# Minibinder variants against a bacterial winged helix DNA-binding domain-containing protein

The target is a bacterial winged helix DNA-binding domain-containing protein, or one domain of it: MNKGLEKLLFNPVRLKILSFLFSIENASFKKLMEVSEASKGNISVQIKKLEDAGLIKVKKKFEGNYPLTLCKITLKGKTSFKIFLNSLQSFVKN

The starting minibinder is: MKETLAQRVKRLLKEGDKEGAKREMDKLLARILARRLRRGVPREEAVRKHRRARRAVHEFIEGQAAAYKERREQ

Co-folded model of the target and the binder:
């Protein structure tokens, strides 16, 4: 099993966020706060860690006059999460 | 033939039953714990690994359940 990937994904907030984005692909920062139930400060740290690892991209834009922060899972993020899931599934053999 | 664990978990998530999905995964994790103990893994280590894996599996299920809910609301 990839030990670096395990460390990155064994944070509950990061894991829940990446699990959600694996299926939804794109979500606002506000939506991710709601899903994770994490404080704004905590989720900001975890999103930064995911971005630094290249697993998500963060884009700031405007919807009308409202600033919007969007988080999108990258190809690397999808691939890494599949590897993580396969590692979990390997525990079910036998 | 018989439904796999992965198929059962996916079905429960589609039905909105995330607690059922967690229960099914807990059954698997209990079997893994029992196997480690039979193979001589020290109990403290086996329990620590079990708790860590269970938390990860439950968070995965939470994220997937939220994703299914989001799709239904779109």
């Amino acid at each position: 099993m990839n030990k670096g990937l395990e460390k990155l994904l064994f944070n509950p907030v990061r894991l829940k966020i990446l699990s959600f984005l694996f299926s939804i692909e794109n979500a606002s920062f506000k939506k991710l706060m709601e899903v994770s139930e994490a404080s704004k400060g905590n989720i900001s740290v975890q999103i930064k860690k995911l971005e630094d690892a290249g697993l998500i991209k963060v884009k700031k834009k405007f919807e009308g006059n409202y600033p919007l922060t969007l988080c999108k899972i990258t190809l690397k993020g999808k691939t890494s999460f599949k590897i993580f899931l396969n590692s979990l599934q390997s525990f079910v053999k036998n | 033939m018989k439904e796999t664990l992965a198929q059962r978990v996916k079905r429960l998530l589609k039905e909105g039953d995330k607690e059922g999905a967690k229960r099914e995964m807990d059954k698997l994790l209990a079997r893994i714990l029992a196997r480690r103990l039979r193979r001589g893994v020290p109990r403290e280590e086996a329990v620590r690994k079990h708790r860590r894996a269970r938390r990860a599996v439950h968070e995965f299920i939470e994220g997937q359940a939220a994703a299914y809910k989001e799709r239904r609301e779109q």

All structures and binding outcomes here come from computation, not measurement.

## Helix 2 and helix 3 of the binder

Problem. In the starting binder, Ile32 on helix 2 rests against target Phe91, and Ala66 on helix 3 against target Phe20 and Val35. What follows from changing isoleucine 32 to alanine and alanine 66 to proline?

Solution. The pair is predicted to diminish binding greatly, so the start remains the best design so far. No reliable bound structure emerges. Proline may disrupt helix 3 and alanine may give up hydrophobic contact, but their effects cannot be separated.

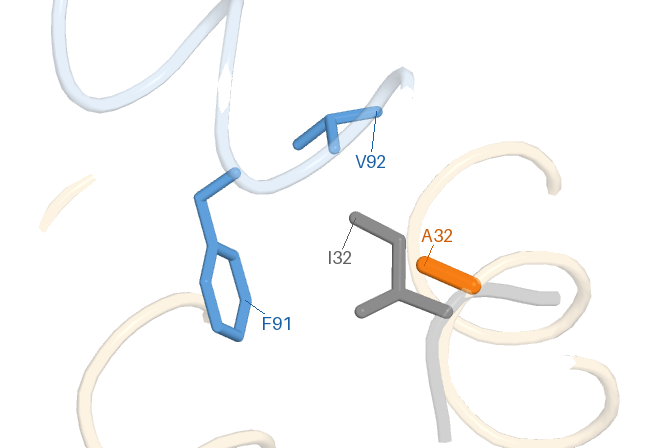
Isoleucine 32 to alanine, with the old side chain gray, the new one orange, and target Phe91 and Val92 blue. Dashes in these pictures mark polar contacts in a single prediction; the description keeps to bonds found in a majority of the models.

Problem. On binder helix 3, Ala53 has no consistent target contact, while Gly63 grazes target Lys16, Ser19 and Phe20. How does a candidate with alanine 53 to valine and glycine 63 to alanine fare?

Solution. It is predicted to be strongly deleterious and is dropped. Val53 reaches target Phe91 and Ala63 presses on glycine's former neighbors, but the backbones of binder Phe60 and Gln64 lose their hydrogen bonds to target Ser19. The added methyl at position 63 may wedge the helices apart, though it is not tested alone.

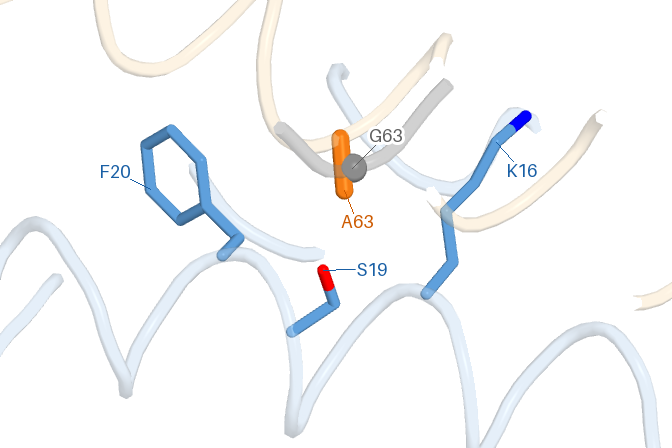
Glycine 63 to alanine, beside target Lys16, Ser19 and Phe20.

Problem. Binder Glu70, late in helix 3, touches target Phe20 and Ile24 and forms a salt bridge with target Lys31. What does glutamate 70 to histidine do?

Solution. It is predicted to boost binding greatly, giving a new best design so far. His70 touches the same residues without the salt bridge. Its ring probably suits this largely hydrophobic patch better than a carboxylate, which is costly to remove from water.

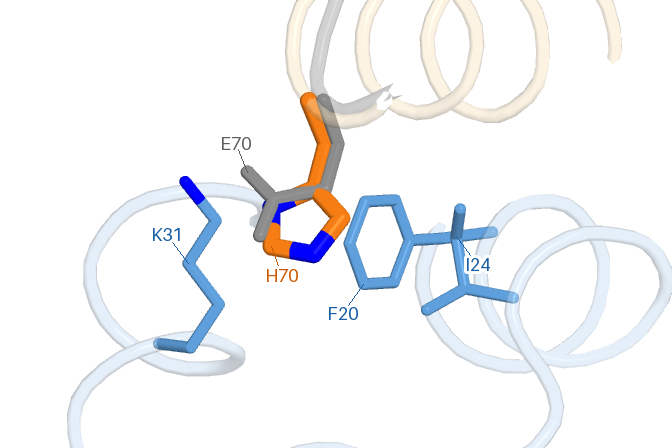
Glutamate 70 to histidine, beside target Phe20, Ile24 and Lys31.

Problem. Binder Ala66 meets target Phe20 and Val35, and binder His70 meets target Phe20, Ile24 and Lys31. What is expected of alanine 66 to proline with histidine 70 to glutamine?

Solution. These replacements are expected to hurt badly, and neither is kept. The binder cannot be placed with confidence. Proline is again a suspect, since it lacks the amide hydrogen that helical hydrogen bonding needs, but losing the histidine ring may also matter.

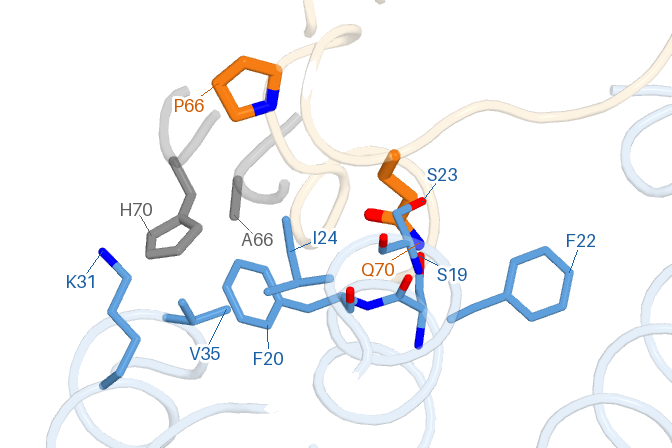
Histidine 70 to glutamine and alanine 66 to proline, laid onto the earlier design's pose near target Phe20, Ile24, Lys31 and Val35.

## Around target Ser19

Problem. Midway along helix 3, binder Phe60 lies against target Phe81 and Leu85, and its backbone hydrogen-bonds to target Ser19. How does phenylalanine 60 to tyrosine compare?

Solution. The replacement is predicted to be neutral, so Phe60 stays. Tyr60 makes the same contacts, suggesting that the ring does the work and the hydroxyl adds little.

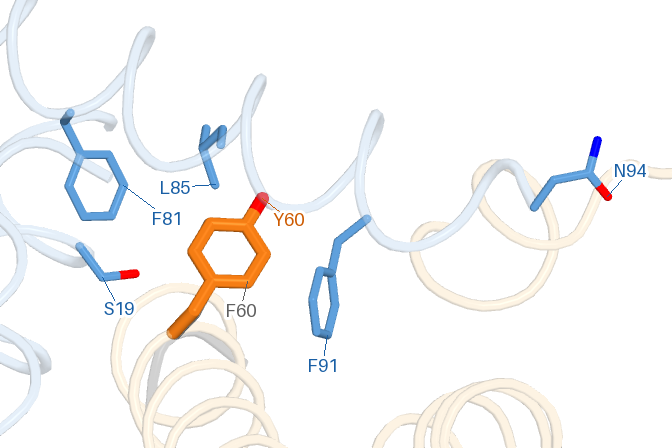
Phenylalanine 60 to tyrosine, with target Ser19, Phe81 and Leu85.

Problem. Binder Ala6, on helix 1, has no regular target partner, and binder Gly63 skims target Lys16, Ser19 and Phe20. What happens with alanine 6 to tyrosine and glycine 63 to tryptophan?

Solution. The candidate is predicted to diminish binding sharply and is set aside. It yields no dependable complex. Position 63 is the likelier cause, because an indole would need considerable room where the helices run close together.

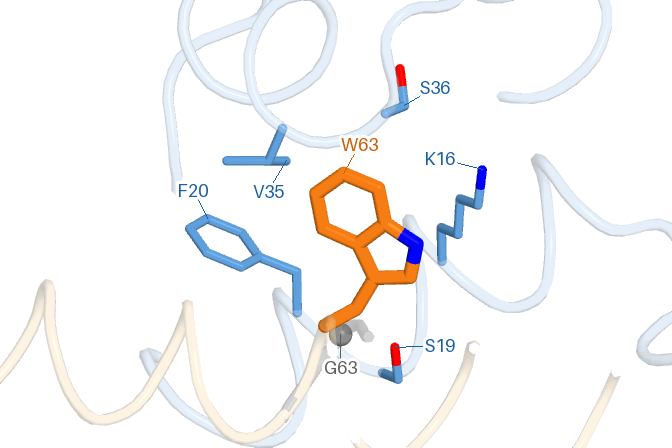
Glycine 63 to tryptophan, near target Lys16, Ser19 and Phe20.

Problem. Binder Gln64 hydrogen-bonds to target Ser19 and Ser23, next to the light contacts of binder Gly63. What is the effect of glycine 63 to glutamine with glutamine 64 to glutamate?

Solution. The combination is predicted to be highly deleterious and is discarded. No convincing binding geometry is found. Gln63 may crowd the target, while the Glu64 side chain cannot donate hydrogen bonds as an amide does.

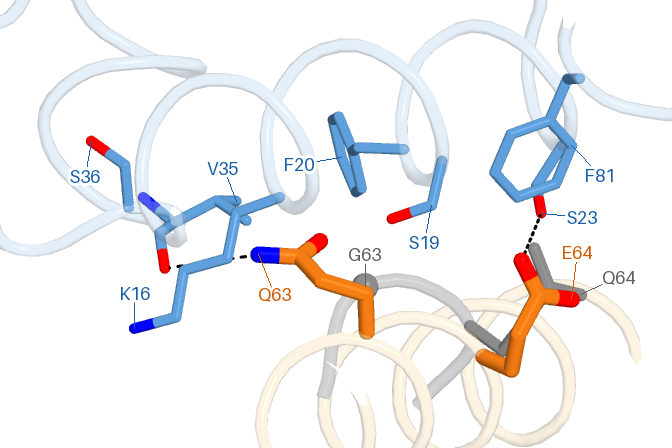
Glutamine 64 to glutamate and glycine 63 to glutamine, with target Lys16, Ser19, Phe20 and Ser23.

## The patches at target Phe10 and Phe20

Problem. On helix 3, binder Ala56 touches target Phe10, and binder His70 covers target Phe20, Ile24 and Lys31. How do alanine 56 to tyrosine and histidine 70 to alanine fare together?

Solution. They are expected to hurt substantially and are not carried forward. Tyr56 hydrogen-bonds to the backbone of target Phe10 and reaches target Leu15 and Leu88. However, Ala70 loses target Lys31, and binder Arg52 loses a salt bridge to target Glu6. The losses may outweigh the gains, although neither replacement can be blamed alone.

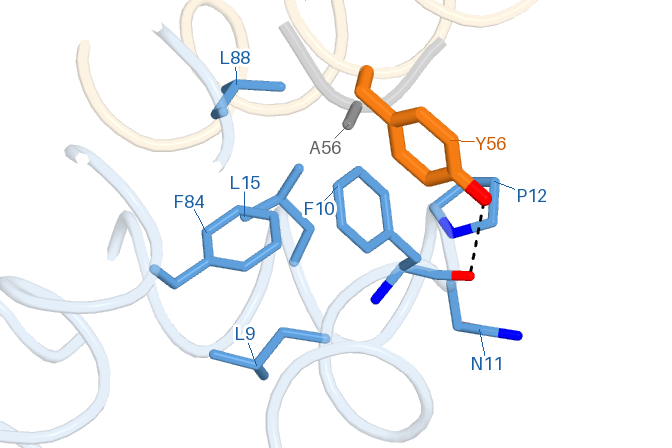
Alanine 56 to tyrosine, among target Phe10, Leu15, Phe84 and Leu88.

Problem. Binder Ala67, on helix 3, nestles against target Phe20 and Ile24. What does alanine 67 to serine do?

Solution. It is predicted to diminish binding, so alanine stays. Ser67 keeps the same partners, and the contacts alone do not explain the result. A hydroxyl may be poorly suited to this nonpolar spot, and serine favors helices less than alanine does.

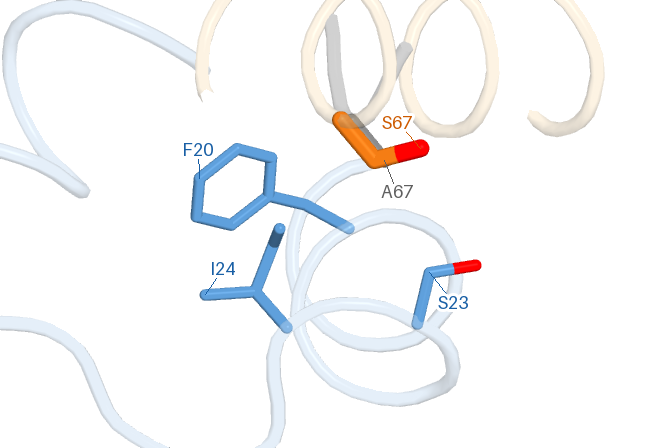
Alanine 67 to serine, beside target Phe20, Ser23 and Ile24.

Problem. Earlier in helix 3, binder Ala53 lacks a stable target contact, and binder Arg55 only brushes target Pro12. What comes of alanine 53 to valine with arginine 55 to phenylalanine?

Solution. The pair is predicted to be beneficial, and both join the best design so far. Val53 contacts target Leu88 and Phe91, while Phe55 lies across target Phe10, Asn11 and Pro12. Burying more nonpolar surface is a plausible reason, with each replacement's share unknown.

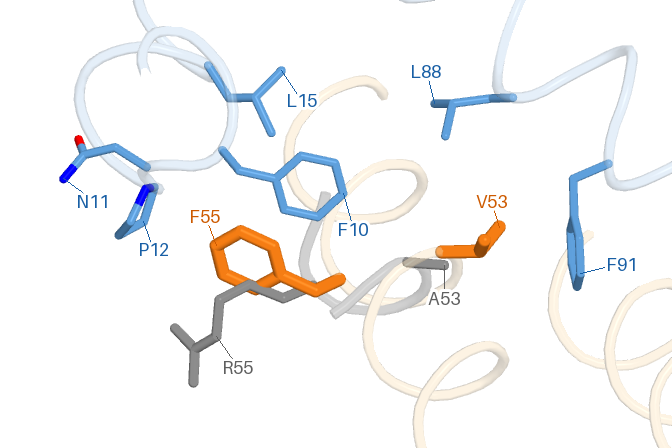
Arginine 55 to phenylalanine and alanine 53 to valine, with target Phe10, Asn11, Pro12, Leu88 and Phe91.

Problem. Binder Phe55 now covers target Phe10, Asn11 and Pro12, and binder Gly63 still grazes target Lys16, Ser19 and Phe20. What about phenylalanine 55 to tryptophan with glycine 63 to alanine?

Solution. This candidate is predicted to diminish binding greatly and is dropped. Trp55 adds target Leu15 and Ala63 makes firmer contact, but binder Ala56 loses target Phe84 and binder Glu59 loses target Pro12. The backbone hydrogen bond from binder Phe60 to target Ser19 disappears, as in the earlier Ala63 candidate, again suggesting crowding at position 63.

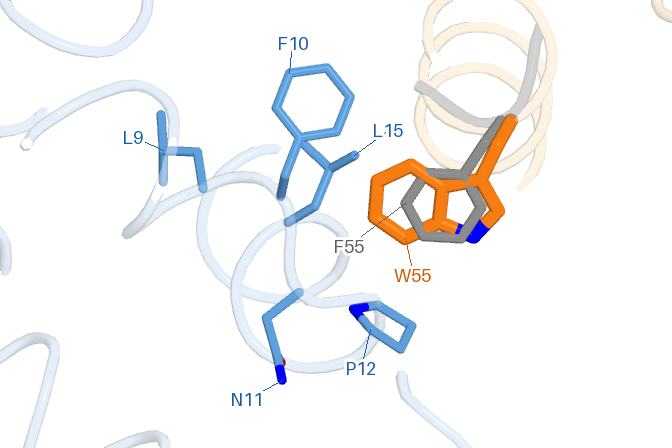
Phenylalanine 55 to tryptophan, near target Phe10, Asn11, Pro12 and Leu15.

## Along the target helix from Pro12 to Ile24

Problem. Binder Gln64 hydrogen-bonds to both the backbone and side chain of target Ser19, and to target Ser23. How does glutamine 64 to isoleucine fare?

Solution. It is expected to hurt severely, so glutamine is retained. Ile64 merely touches target Ser19, and binder Phe60 also loses its backbone hydrogen bond to that serine. A hydrocarbon side chain probably leaves these polar target groups without good partners.

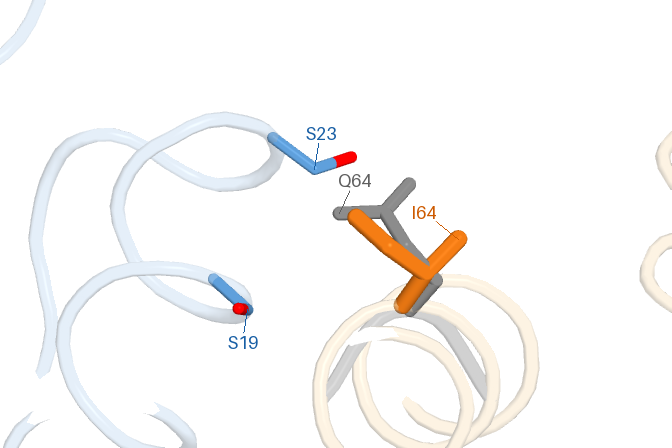
Glutamine 64 to isoleucine, beside target Ser19 and Ser23.

Problem. The methyl group of binder Ala67 sits against target Phe20 and Ile24. What is the effect of alanine 67 to leucine?

Solution. The replacement is predicted to be strongly deleterious and is not kept. Leu67 touches target Phe20 and Ser23 but not Ile24. Binder Gln64 and Arg71 both lose hydrogen bonds to target Ser23, and Arg71 also leaves target Ile24. Leucine appears too bulky, displacing its neighbors despite being suitably nonpolar.

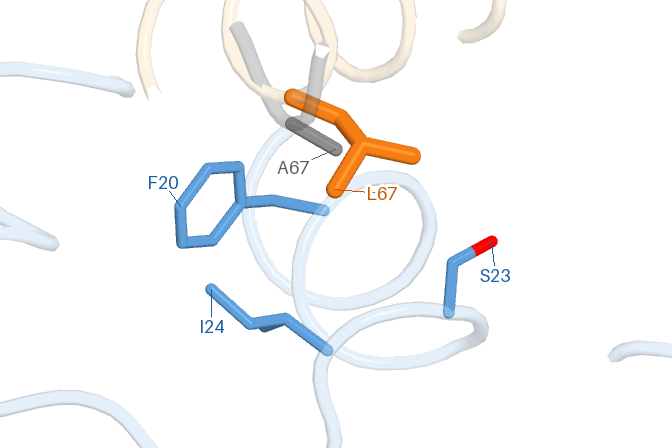
Alanine 67 to leucine, with target Phe20, Ser23 and Ile24.

Problem. On helix 3, binder Glu59 touches target Pro12 and Leu15 and forms a salt bridge with target Lys16. Binder Phe60 meets target Ser19, Phe81 and Leu85. What follows from glutamate 59 to methionine with phenylalanine 60 to tyrosine?

Solution. Together they are expected to help, and both enter the best design so far. Met59 gives up the salt bridge and lies along target Pro12, Leu15 and Lys16, while Tyr60 preserves the existing contacts. Since tyrosine alone was predicted to be neutral, methionine probably supplies the gain by matching these nonpolar surfaces, including lysine's hydrocarbon stem.

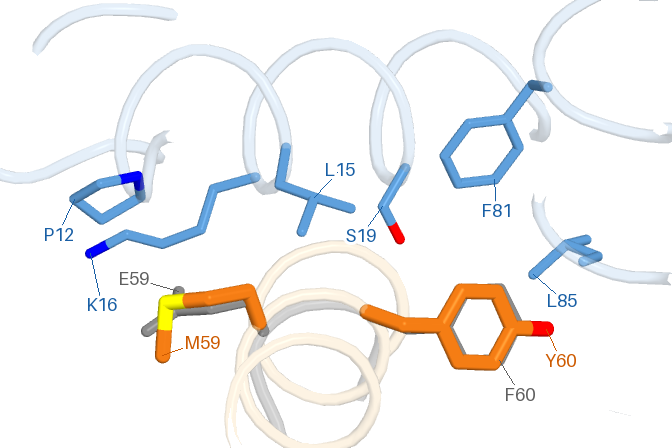
Glutamate 59 to methionine and phenylalanine 60 to tyrosine, with target Pro12, Leu15, Lys16, Ser19, Phe81 and Leu85.

## The flanks of the interface

Problem. Binder Phe55 rests on target Phe10, Asn11 and Pro12, and binder His70 on target Phe20, Ile24 and Lys31. How does phenylalanine 55 to tryptophan with histidine 70 to glutamine compare?

Solution. The candidate is predicted to be deleterious, leaving the best design so far unchanged. Trp55 again reaches target Leu15, but Gln70 makes only faint contact and binder Ala56 loses target Phe84. Looser packing at position 70, extra bulk at position 55, or both could be responsible.

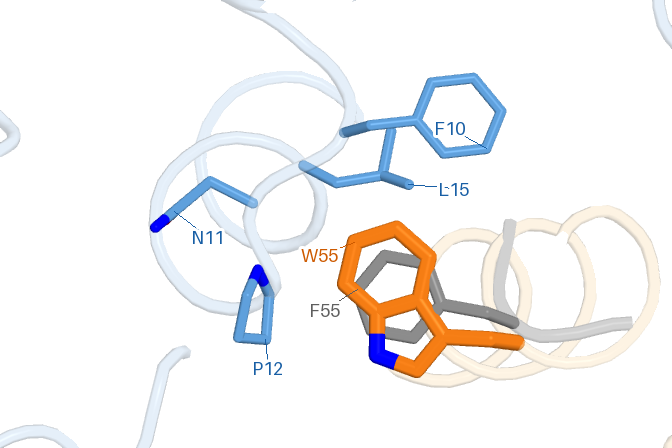
Phenylalanine 55 to tryptophan, beside target Phe10, Asn11, Pro12 and Leu15.

Problem. Binder Arg39, on helix 2, just reaches target Asn94, while binder Ala66 abuts target Phe20 and Val35. What happens with arginine 39 to tyrosine and alanine 66 to glutamate?

Solution. The pair is expected to hurt greatly and is set aside. With no trustworthy complex, there are no new contacts to inspect. A larger, charged residue at position 66 probably fits the hydrophobic patch poorly, although Tyr39 may contribute.

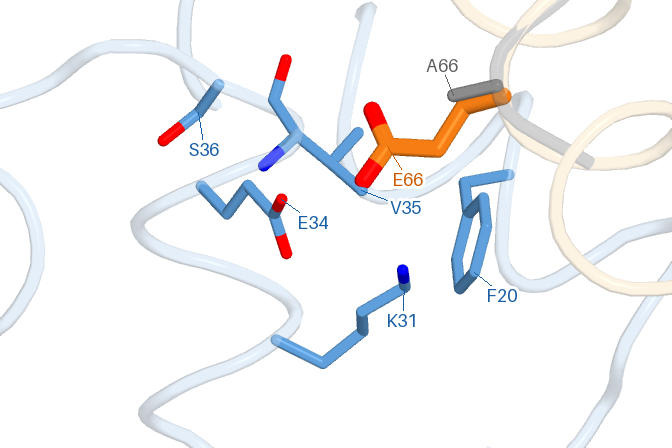
Alanine 66 to glutamate, laid onto the earlier design's pose near target Phe20, Lys31, Glu34 and Val35.

## The whole interface

The best design overall carries Val53, Phe55, Met59, Tyr60 and His70, which together are predicted to boost binding greatly over the start: MKETLAQRVKRLLKEGDKEGAKREMDKLLARILARRLRRGVPREEAVRKHRRVRFAVHMYIEGQAAAYKHRREQ

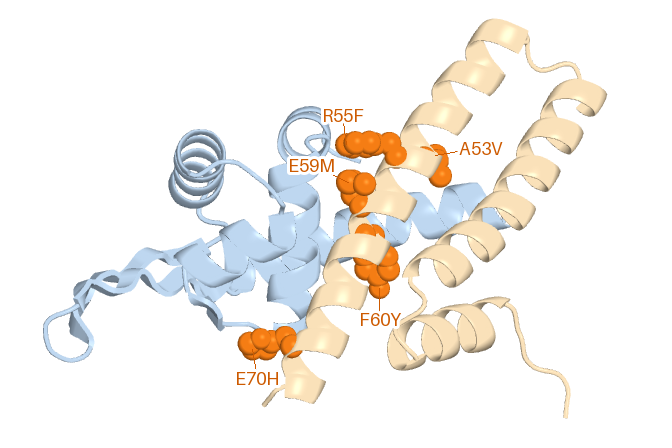
The final complex, with the target pale blue, the binder pale orange, and side chains that differ from the start as orange spheres.

The predictions favor an interface carried by binder helix 3, supported by Leu28 and Ile32 of helix 2 near target Phe91 and Val92. They favor nonpolar side chains along that helix: Val53 and Phe55, supported as a pair, toward target Phe91 and the Phe10 to Pro12 stretch, and Met59 against target Pro12, Leu15 and Lys16. Either phenylalanine or tyrosine serves at binder position 60. At position 70, histidine suits target Phe20, Ile24 and Lys31. Both there and at position 59, packing appears to be worth more than a glutamate salt bridge.

Near the center, the predictions favor binder Gln64 for its hydrogen bonds to target Ser19 and Ser23, surrounded by the small binder residues Gly63, Ala66 and Ala67. They disfavor isoleucine at position 64 and either a hydroxyl or extra bulk at position 67. On the evidence of paired replacements, they also argue against proline or glutamate at position 66 and anything larger than glycine at position 63.